Side-chain swaps in a minibinder against a MerR-type helix-turn-helix protein

The target is an HTH MerR-type domain-containing protein from bacterium SM23_31, and the sequence used may be one domain of it. The site spans helices, strands and loops, and mixes hydrophobic side chains with basic ones.

Target sequence: MENISTDKRKEPIFPIGVAAKMVGVSPSTLRMYETEGLLIPYKTTTKMRLFTEEDLDWIRYIRSLIKKDKLSVEGIRRILSLIPCWKIRNCTPEARKSCAANSANLSPCWTVKNAPEQCGETECRLCSVYRYARQAFDTKKMLADYTNY

Starting minibinder, 92 residues: SSSEYLKNIDKDEVNSTLDKMEAILNSPVLDEEKWEELLDYIDSLQYIVGDLLLSEEMLKIFEIFRDENISEEDFIKYARKFVKLVRKVINQ

Predicted complex (target, then binder):
Amino acid sequence: MENISTDKRKEPIFPIGVAAKMVGVSPSTLRMYETEGLLIPYKTTTKMRLFTEEDLDWIRYIRSLIKKDKLSVEGIRRILSLIPCWKIRNCTPEARKSCAANSANLSPCWTVKNAPEQCGETECRLCSVYRYARQAFDTKKMLADYTNY
Amino acid sequence: SSSEYLKNIDKDEVNSTLDKMEAILNSPVLDEEKWEELLDYIDSLQYIVGDLLLSEEMLKIFEIFRDENISEEDFIKYARKFVKLVRKVINQ
């Protein structure tokens, strides 16, 4: 089993200015992606944003969704809101019923403030729900993964 | 190569950003809003002058900025060094 600390693609090493140049956008575009809920960069104790190679791949994919598939940023966020977080996290019916994310229809769960304690996730950036984000755009596979078809 | 790169940089914009950073760094109180502004200015300058960040001294500063355990005092110390180095490079 690989140690996550040895996977260089998951190391947060790129400051936002470098990351922006590497993916061909401005730093303000990357901050906008974060503000709109598409992206959760790593932040140091002094709140410096750092990006991984996986983050750069995700940003490039967002760019292709906008350029090639003609999705707006809002459209991307709404597709992300369809991720069945309660199935991925195996939430109990009581936990799901009381979770603010359960009634948030326009945004993914990681944008919902004050996530309930029953979710148990203290760092959404590392959560399996957020790491599913790219796969959400293969919508029929997402349905197949989380229904009985 | 660095002389040609410098011709494409808006030096007035960079110097204005550096002046704003110095004002924050010299402020007697660094509240959360000022701290976030300081980080935004660092980000902007990294984007603008990123290719000029190849010096050994500048690389050391960025290594320190990435340090998970850096104190706020040390961050401020190296932010002052960052300001001095960028100003030196762009104004020759």

Binder helix 3 runs along the target from K21 and P27 to T46, K47 and M48. Helix 4, the following loop and helix 5 meet target I13, Y42, T45, T46, M48 and L50. Nothing here is measured: all structures and effects are computed predictions. Each design is made from, and compared with, the best sequence so far, called the template.

The first design combines Y47->I and F75->A. Binder Y47 lies against target A20, K21, S26 and P27, and F75 rests on target T46. The pair is predicted to weaken binding, and the binder has no reliable placement. Either aromatic ring could be supplying packing that a smaller side chain cannot.

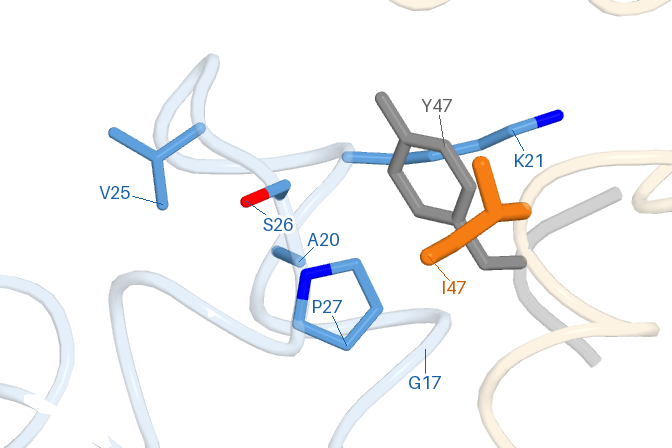
Y47->I laid onto the template's pose, with the old side chain gray, the new one orange, and target residues including A20, K21, S26 and P27 blue. These views use one predicted model apiece and draw its polar contacts as dashes; the text follows the consensus of the predictions, so the two can differ.

In E32->K with W35->F, binder E32 starts with a salt bridge to target K47, while W35 covers target T46 and hydrogen-bonds to its backbone. Predicted affinity is lower, and the binding mode is uncertain. Lysine may repel K47, and phenylalanine lacks the hydrogen-bond donor of tryptophan.

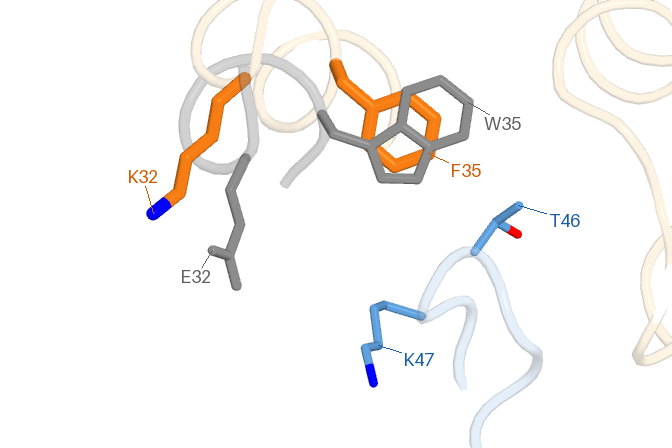
W35->F and E32->K beside target T46 and K47.

L39->H replaces a leucine nestled against target K47 and M48, and I48->W an isoleucine that grazes target K21. Together they are expected to hurt. No dependable arrangement emerges, perhaps because histidine is too polar for the methionine contact or tryptophan too bulky for its position.

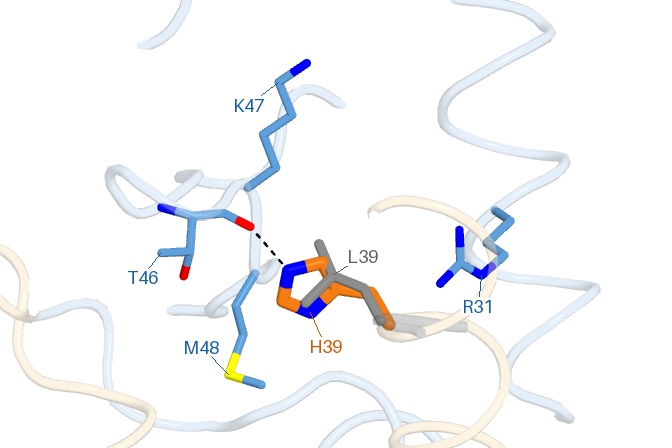
L39->H near target R31, T46, K47 and M48.

L53->F changes a loop residue with no persistent target contact. Its partner, R66->E, removes an arginine that touches target I13 and L50 and hydrogen-bonds to the I13 backbone. The design is predicted to destabilize the complex, and its docking is unresolved. Glutamate cannot donate a hydrogen bond to a backbone carbonyl, which may contribute.

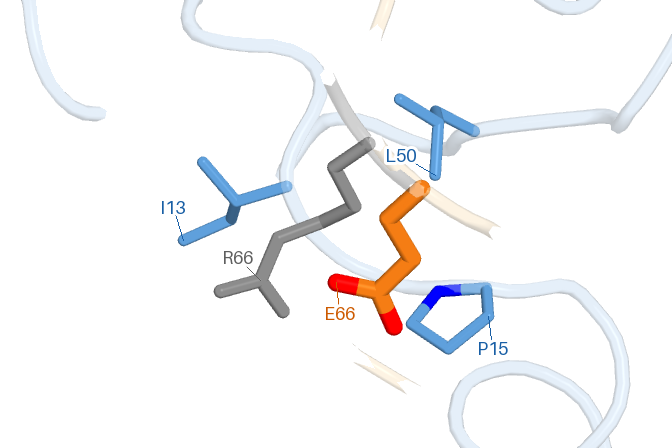
R66->E with target I13, P15 and L50.

The next swaps are S44->D and I70->V. Binder S44, on helix 3, has no regular partner, and I70 only brushes target T45 and T46. Predicted affinity is much higher, and this design becomes the template. D44 forms a salt bridge with target R31, while V70 remains peripheral. Binder D40 now engages target R31 and R49, and Y47 gains a hydrogen bond to the target V25 backbone, although R66 loses its packing against target I13. Charge pairing with the arginines is the likeliest cause, but neither swap is tested alone.

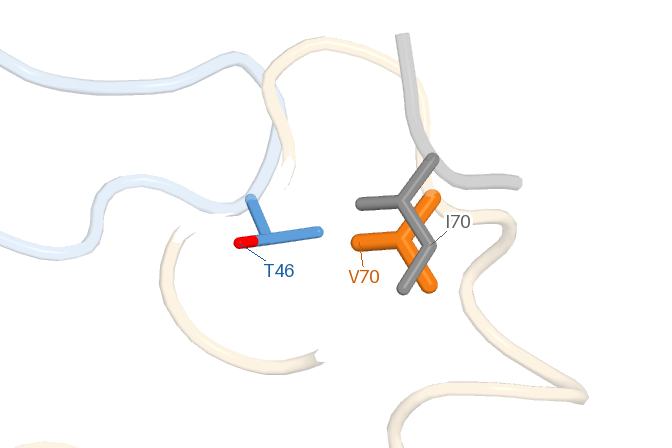
I70->V next to target T46.

Y47->K is paired with F65->Y. Binder Y47 now spreads over target G17, A20, K21 and V25 to P27, and F65 sits against target M48. This design is predicted to weaken binding greatly, and it yields no trustworthy geometry. Lysine gives up the ring and brings positive charge near K21, while the added hydroxyl at 65 may suit a nonpolar contact poorly.

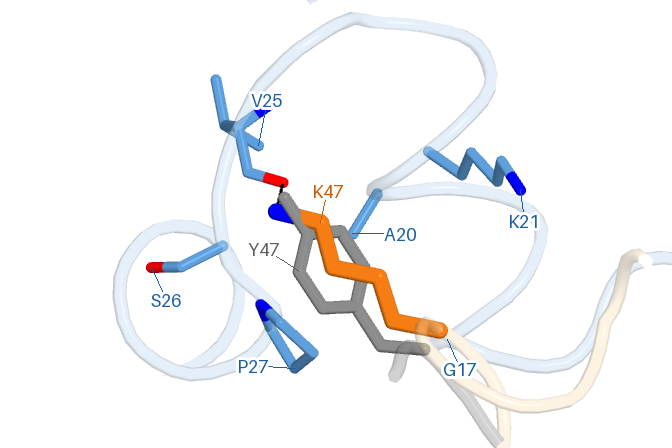
Y47->K among target G17, A20, K21, V25, S26 and P27.

Q46->Y and E68->S alter a glutamine that contacts target P15 and a glutamate that leans on and hydrogen-bonds to target Y42, with its backbone bonded to target T45. Predicted affinity is about the same, so the template is retained. Y46 only skims target G17 and V18, binder F62 picks up P15, and S68 keeps hydrogen bonds to Y42 and T45. The loop apparently does not need a charge at 68.

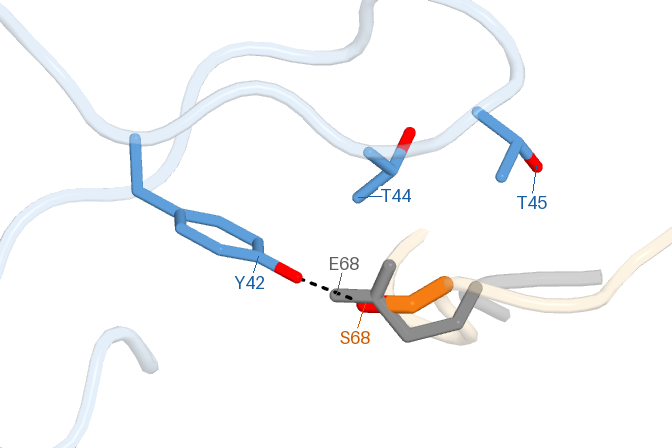
E68->S with target Y42, T44 and T45.

G50->R and V70->M both fall in loops, where G50 makes no lasting target contact and V70 lightly touches target T45 and T46. The pair is predicted to destabilize the complex severely. R50 reaches target V18, the M70 backbone bonds to T45, and binder D43 pairs with target R49, but Y47 loses its hydrogen bonds to target K21 and V25. Replacing a flexible glycine just after helix 3 may shift Y47 at a cost the new contacts do not repay.

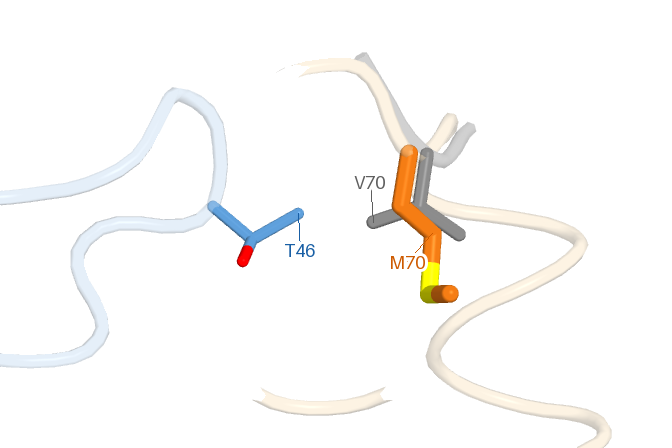
V70->M beside target T46.

V49->L alters a residue with no stable target contact, and R66->K the arginine that bonds to the target I13 backbone and rests on L50. The design is predicted to strengthen binding, and both swaps enter the template. K66 preserves those interactions and adds packing against target P15, while L49 still has no regular partner. Lysine may fit this strand surface more closely, or leucine may improve the binder's internal packing.

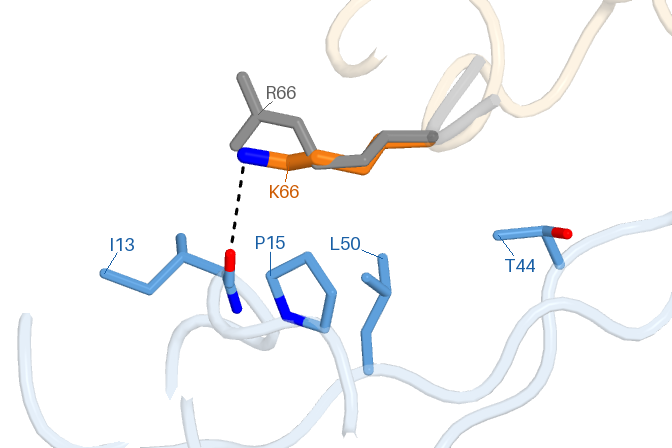
R66->K near target I13, P15, T44 and L50.

L39->Y and Y47->Q change the leucine on target K47 and M48 and the tyrosine on the patch around target A20 and P27. Predicted affinity is far lower, and the binder's position cannot be assigned with confidence. Glutamine can hydrogen-bond but lacks the broad face of a ring, and tyrosine at 39 may be too large.

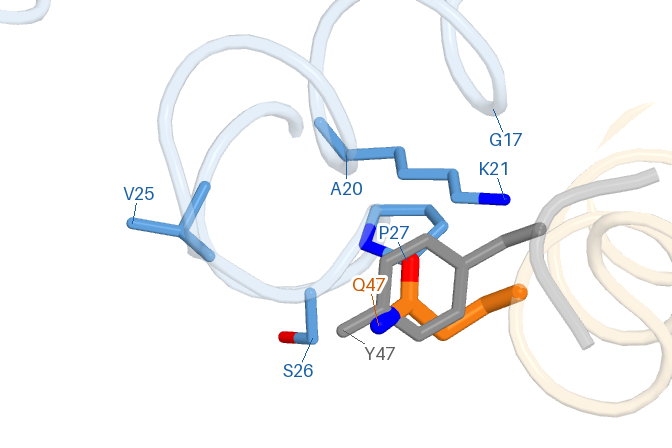
Y47->Q with target G17, A20, K21, V25, S26 and P27.

D40->S removes an aspartate that now forms salt bridges with target R31 and R49, and I42->T changes a marginal contact with target M48. The combination is expected to hurt. S40 scarcely reaches R31, and T42 has no consistent contact. Binder D43 takes up a salt bridge with R31, which seemingly cannot offset the lost acid or the more polar residue at 42.

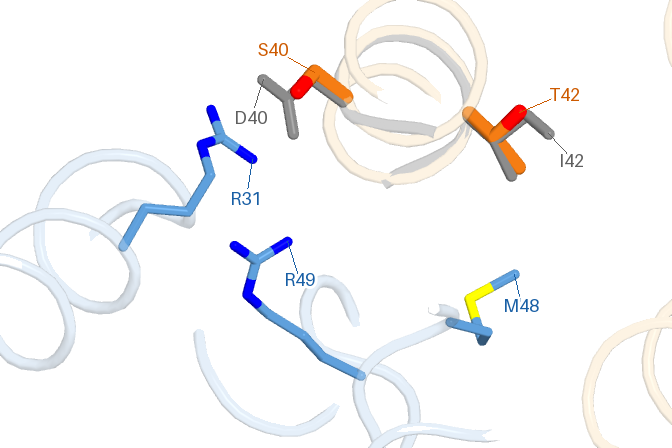
D40->S and I42->T near target R31, M48 and R49.

D40->E with Y47->E lengthens the acid facing target R31 and R49 and replaces the tyrosine spanning target G17 to P27. A large drop in affinity is predicted. E40 holds R31 but not R49, and binder D43 also pairs with R31. E47 retains only P27, and binder Q46 loses a contact with target V18. The vacated tyrosine patch probably matters most, though the lost R49 bridge may add to the effect.

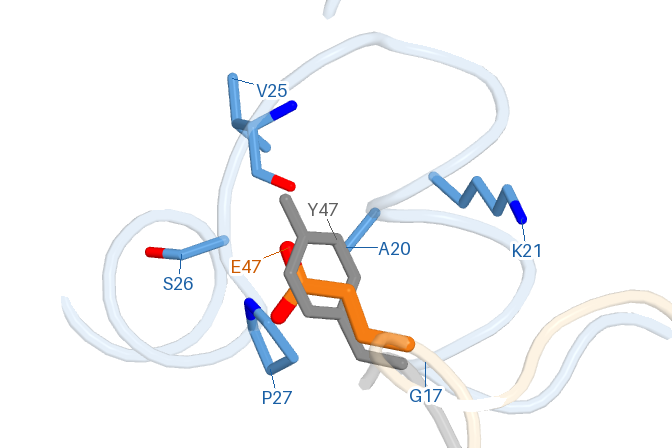
Y47->E among target G17, A20, K21, V25, S26 and P27.

D43->A and E68->A shorten side chains that lie against target I16 and Y42, respectively. The design is expected neither to help nor to hurt, and the template stands. A43 makes only glancing contacts, and binder D40 loses its bridge to target R49. A68 gives up Y42 but keeps backbone bonding to target T45, now joined by binder V70, and Q46 gains target G17. These gains may balance the losses, and the loop seems to hold largely through its backbone.

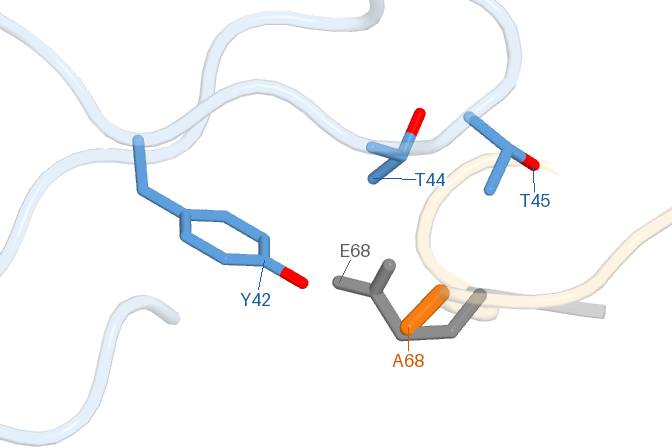
E68->A beside target Y42, T44 and T45.

In Y5->R with F65->Q, the old tyrosine just reaches target K21 from helix 1, and the phenylalanine presses on target M48. The swaps are predicted to weaken binding sharply. R5 finds no steady partner. Q65 still touches M48, but binder K66 loses target L50 and Q46 loses target V18. A polar amide probably substitutes poorly for a ring against methionine, although an effect of R5 on the fold is also possible.

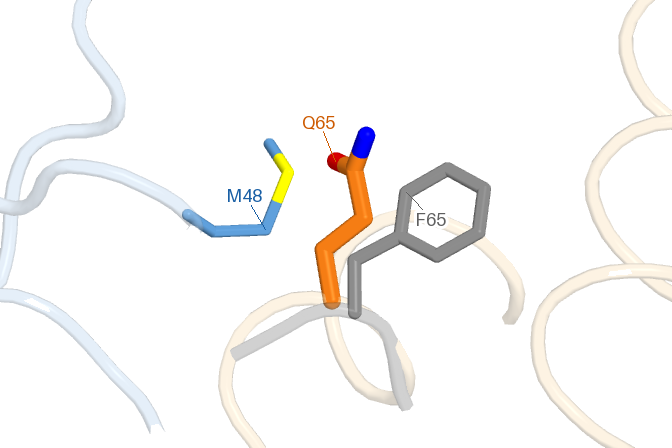
F65->Q next to target M48.

D43->F and K66->I replace the aspartate on target I16 and the lysine that meets target I13, P15 and L50. Predicted affinity is much lower. F43 contacts target P15, I16 and M48, while I66 moves to M48 and has no hydrogen bond to I13. Binder F65 and F75 both lose M48, and Q46 loses target V18. The added hydrophobic groups appear to displace existing packing as well as removing a polar anchor.

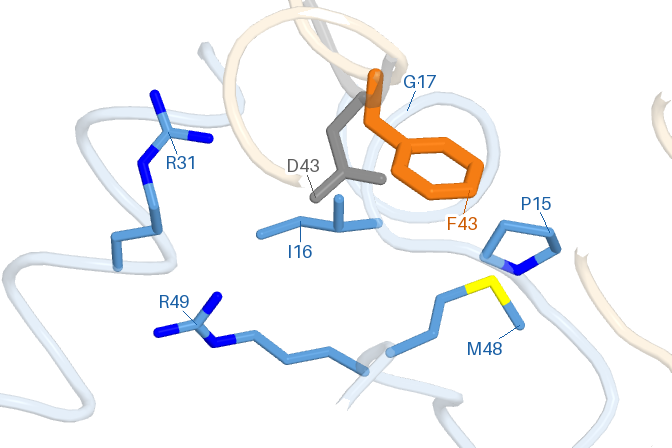
D43->F with target P15, I16, G17, R31, M48 and R49.

E37->Q changes a residue without a sustained target contact, and F62->L one that grazes target P15. This design is predicted to stabilize the complex and becomes the template. Neither new side chain touches the target consistently, though binder E68 gains a hydrogen bond to the target T45 backbone. The contacts do not clearly explain the improvement.

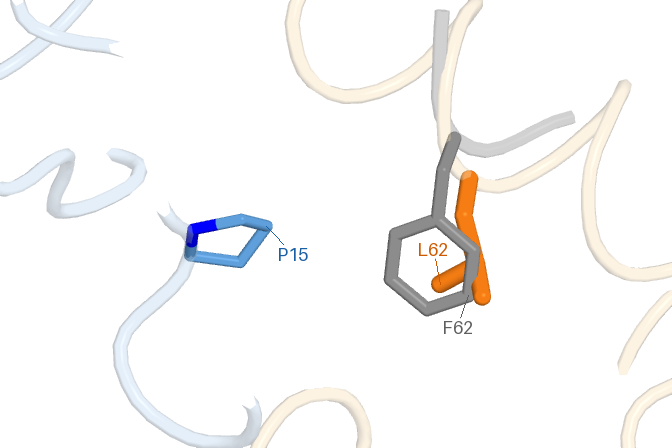
F62->L near target P15.

K66->L and E68->Q modify the lysine on target I13, P15 and L50 and the glutamate on target Y42, T44 and T45. The pair is expected to hurt substantially. L66 lies against P15, M48 and L50 but cannot bond to the I13 backbone. Q68 keeps Y42 and its own backbone bond to T45, but its side chain no longer bonds to the T45 backbone, and binder Q46 leaves P15. Since earlier designs tolerate serine and alanine at 68, the missing donor at 66 is the more likely cause.

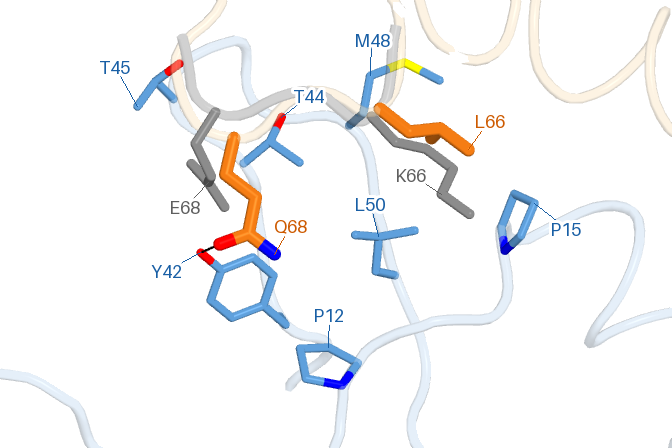
E68->Q and K66->L with target P15, Y42, T44, T45, M48 and L50.

The best design overall carries E37->Q, S44->D, V49->L, F62->L, R66->K and I70->V. Its predicted affinity is much higher than that of the start, and its interface is modelled with confidence.

Final sequence: SSSEYLKNIDKDEVNSTLDKMEAILNSPVLDEEKWEQLLDYIDDLQYILGDLLLSEEMLKILEIFKDENVSEEDFIKYARKFVKLVRKVINQ

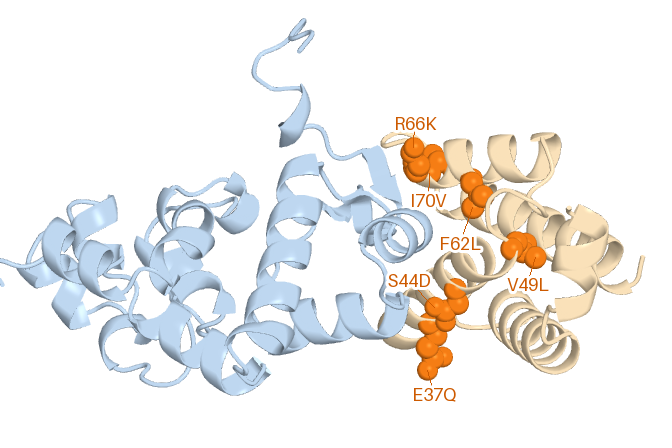
The whole final complex, with the target pale blue, the binder pale orange, and side chains that differ from the start as orange spheres.

For this target, the predictions favor an acidic face on binder helix 3, with E36, D40 and D44 opposite target R31 and R49. They favor tyrosine at 47, which covers the patch around target A20 and P27 and bonds to the V25 backbone. Position 66 is best served by a long hydrogen-bond donor, such as lysine, directed at the target I13 backbone. Binder W35, L39, F65 and F75 supply hydrophobic packing around target T46 to M48, while position 68 accepts small side chains with its backbone still bonded to target T45.

The predictions disfavor designs that replace Y47, put an acidic or purely hydrophobic residue at 66, make 39 or 65 more polar, remove the acid at 40, crowd 43 with a ring, or exchange G50 for arginine. Because the swaps come in pairs, each of these preferences is an inference, and those for 47 and 66 have the most consistent support.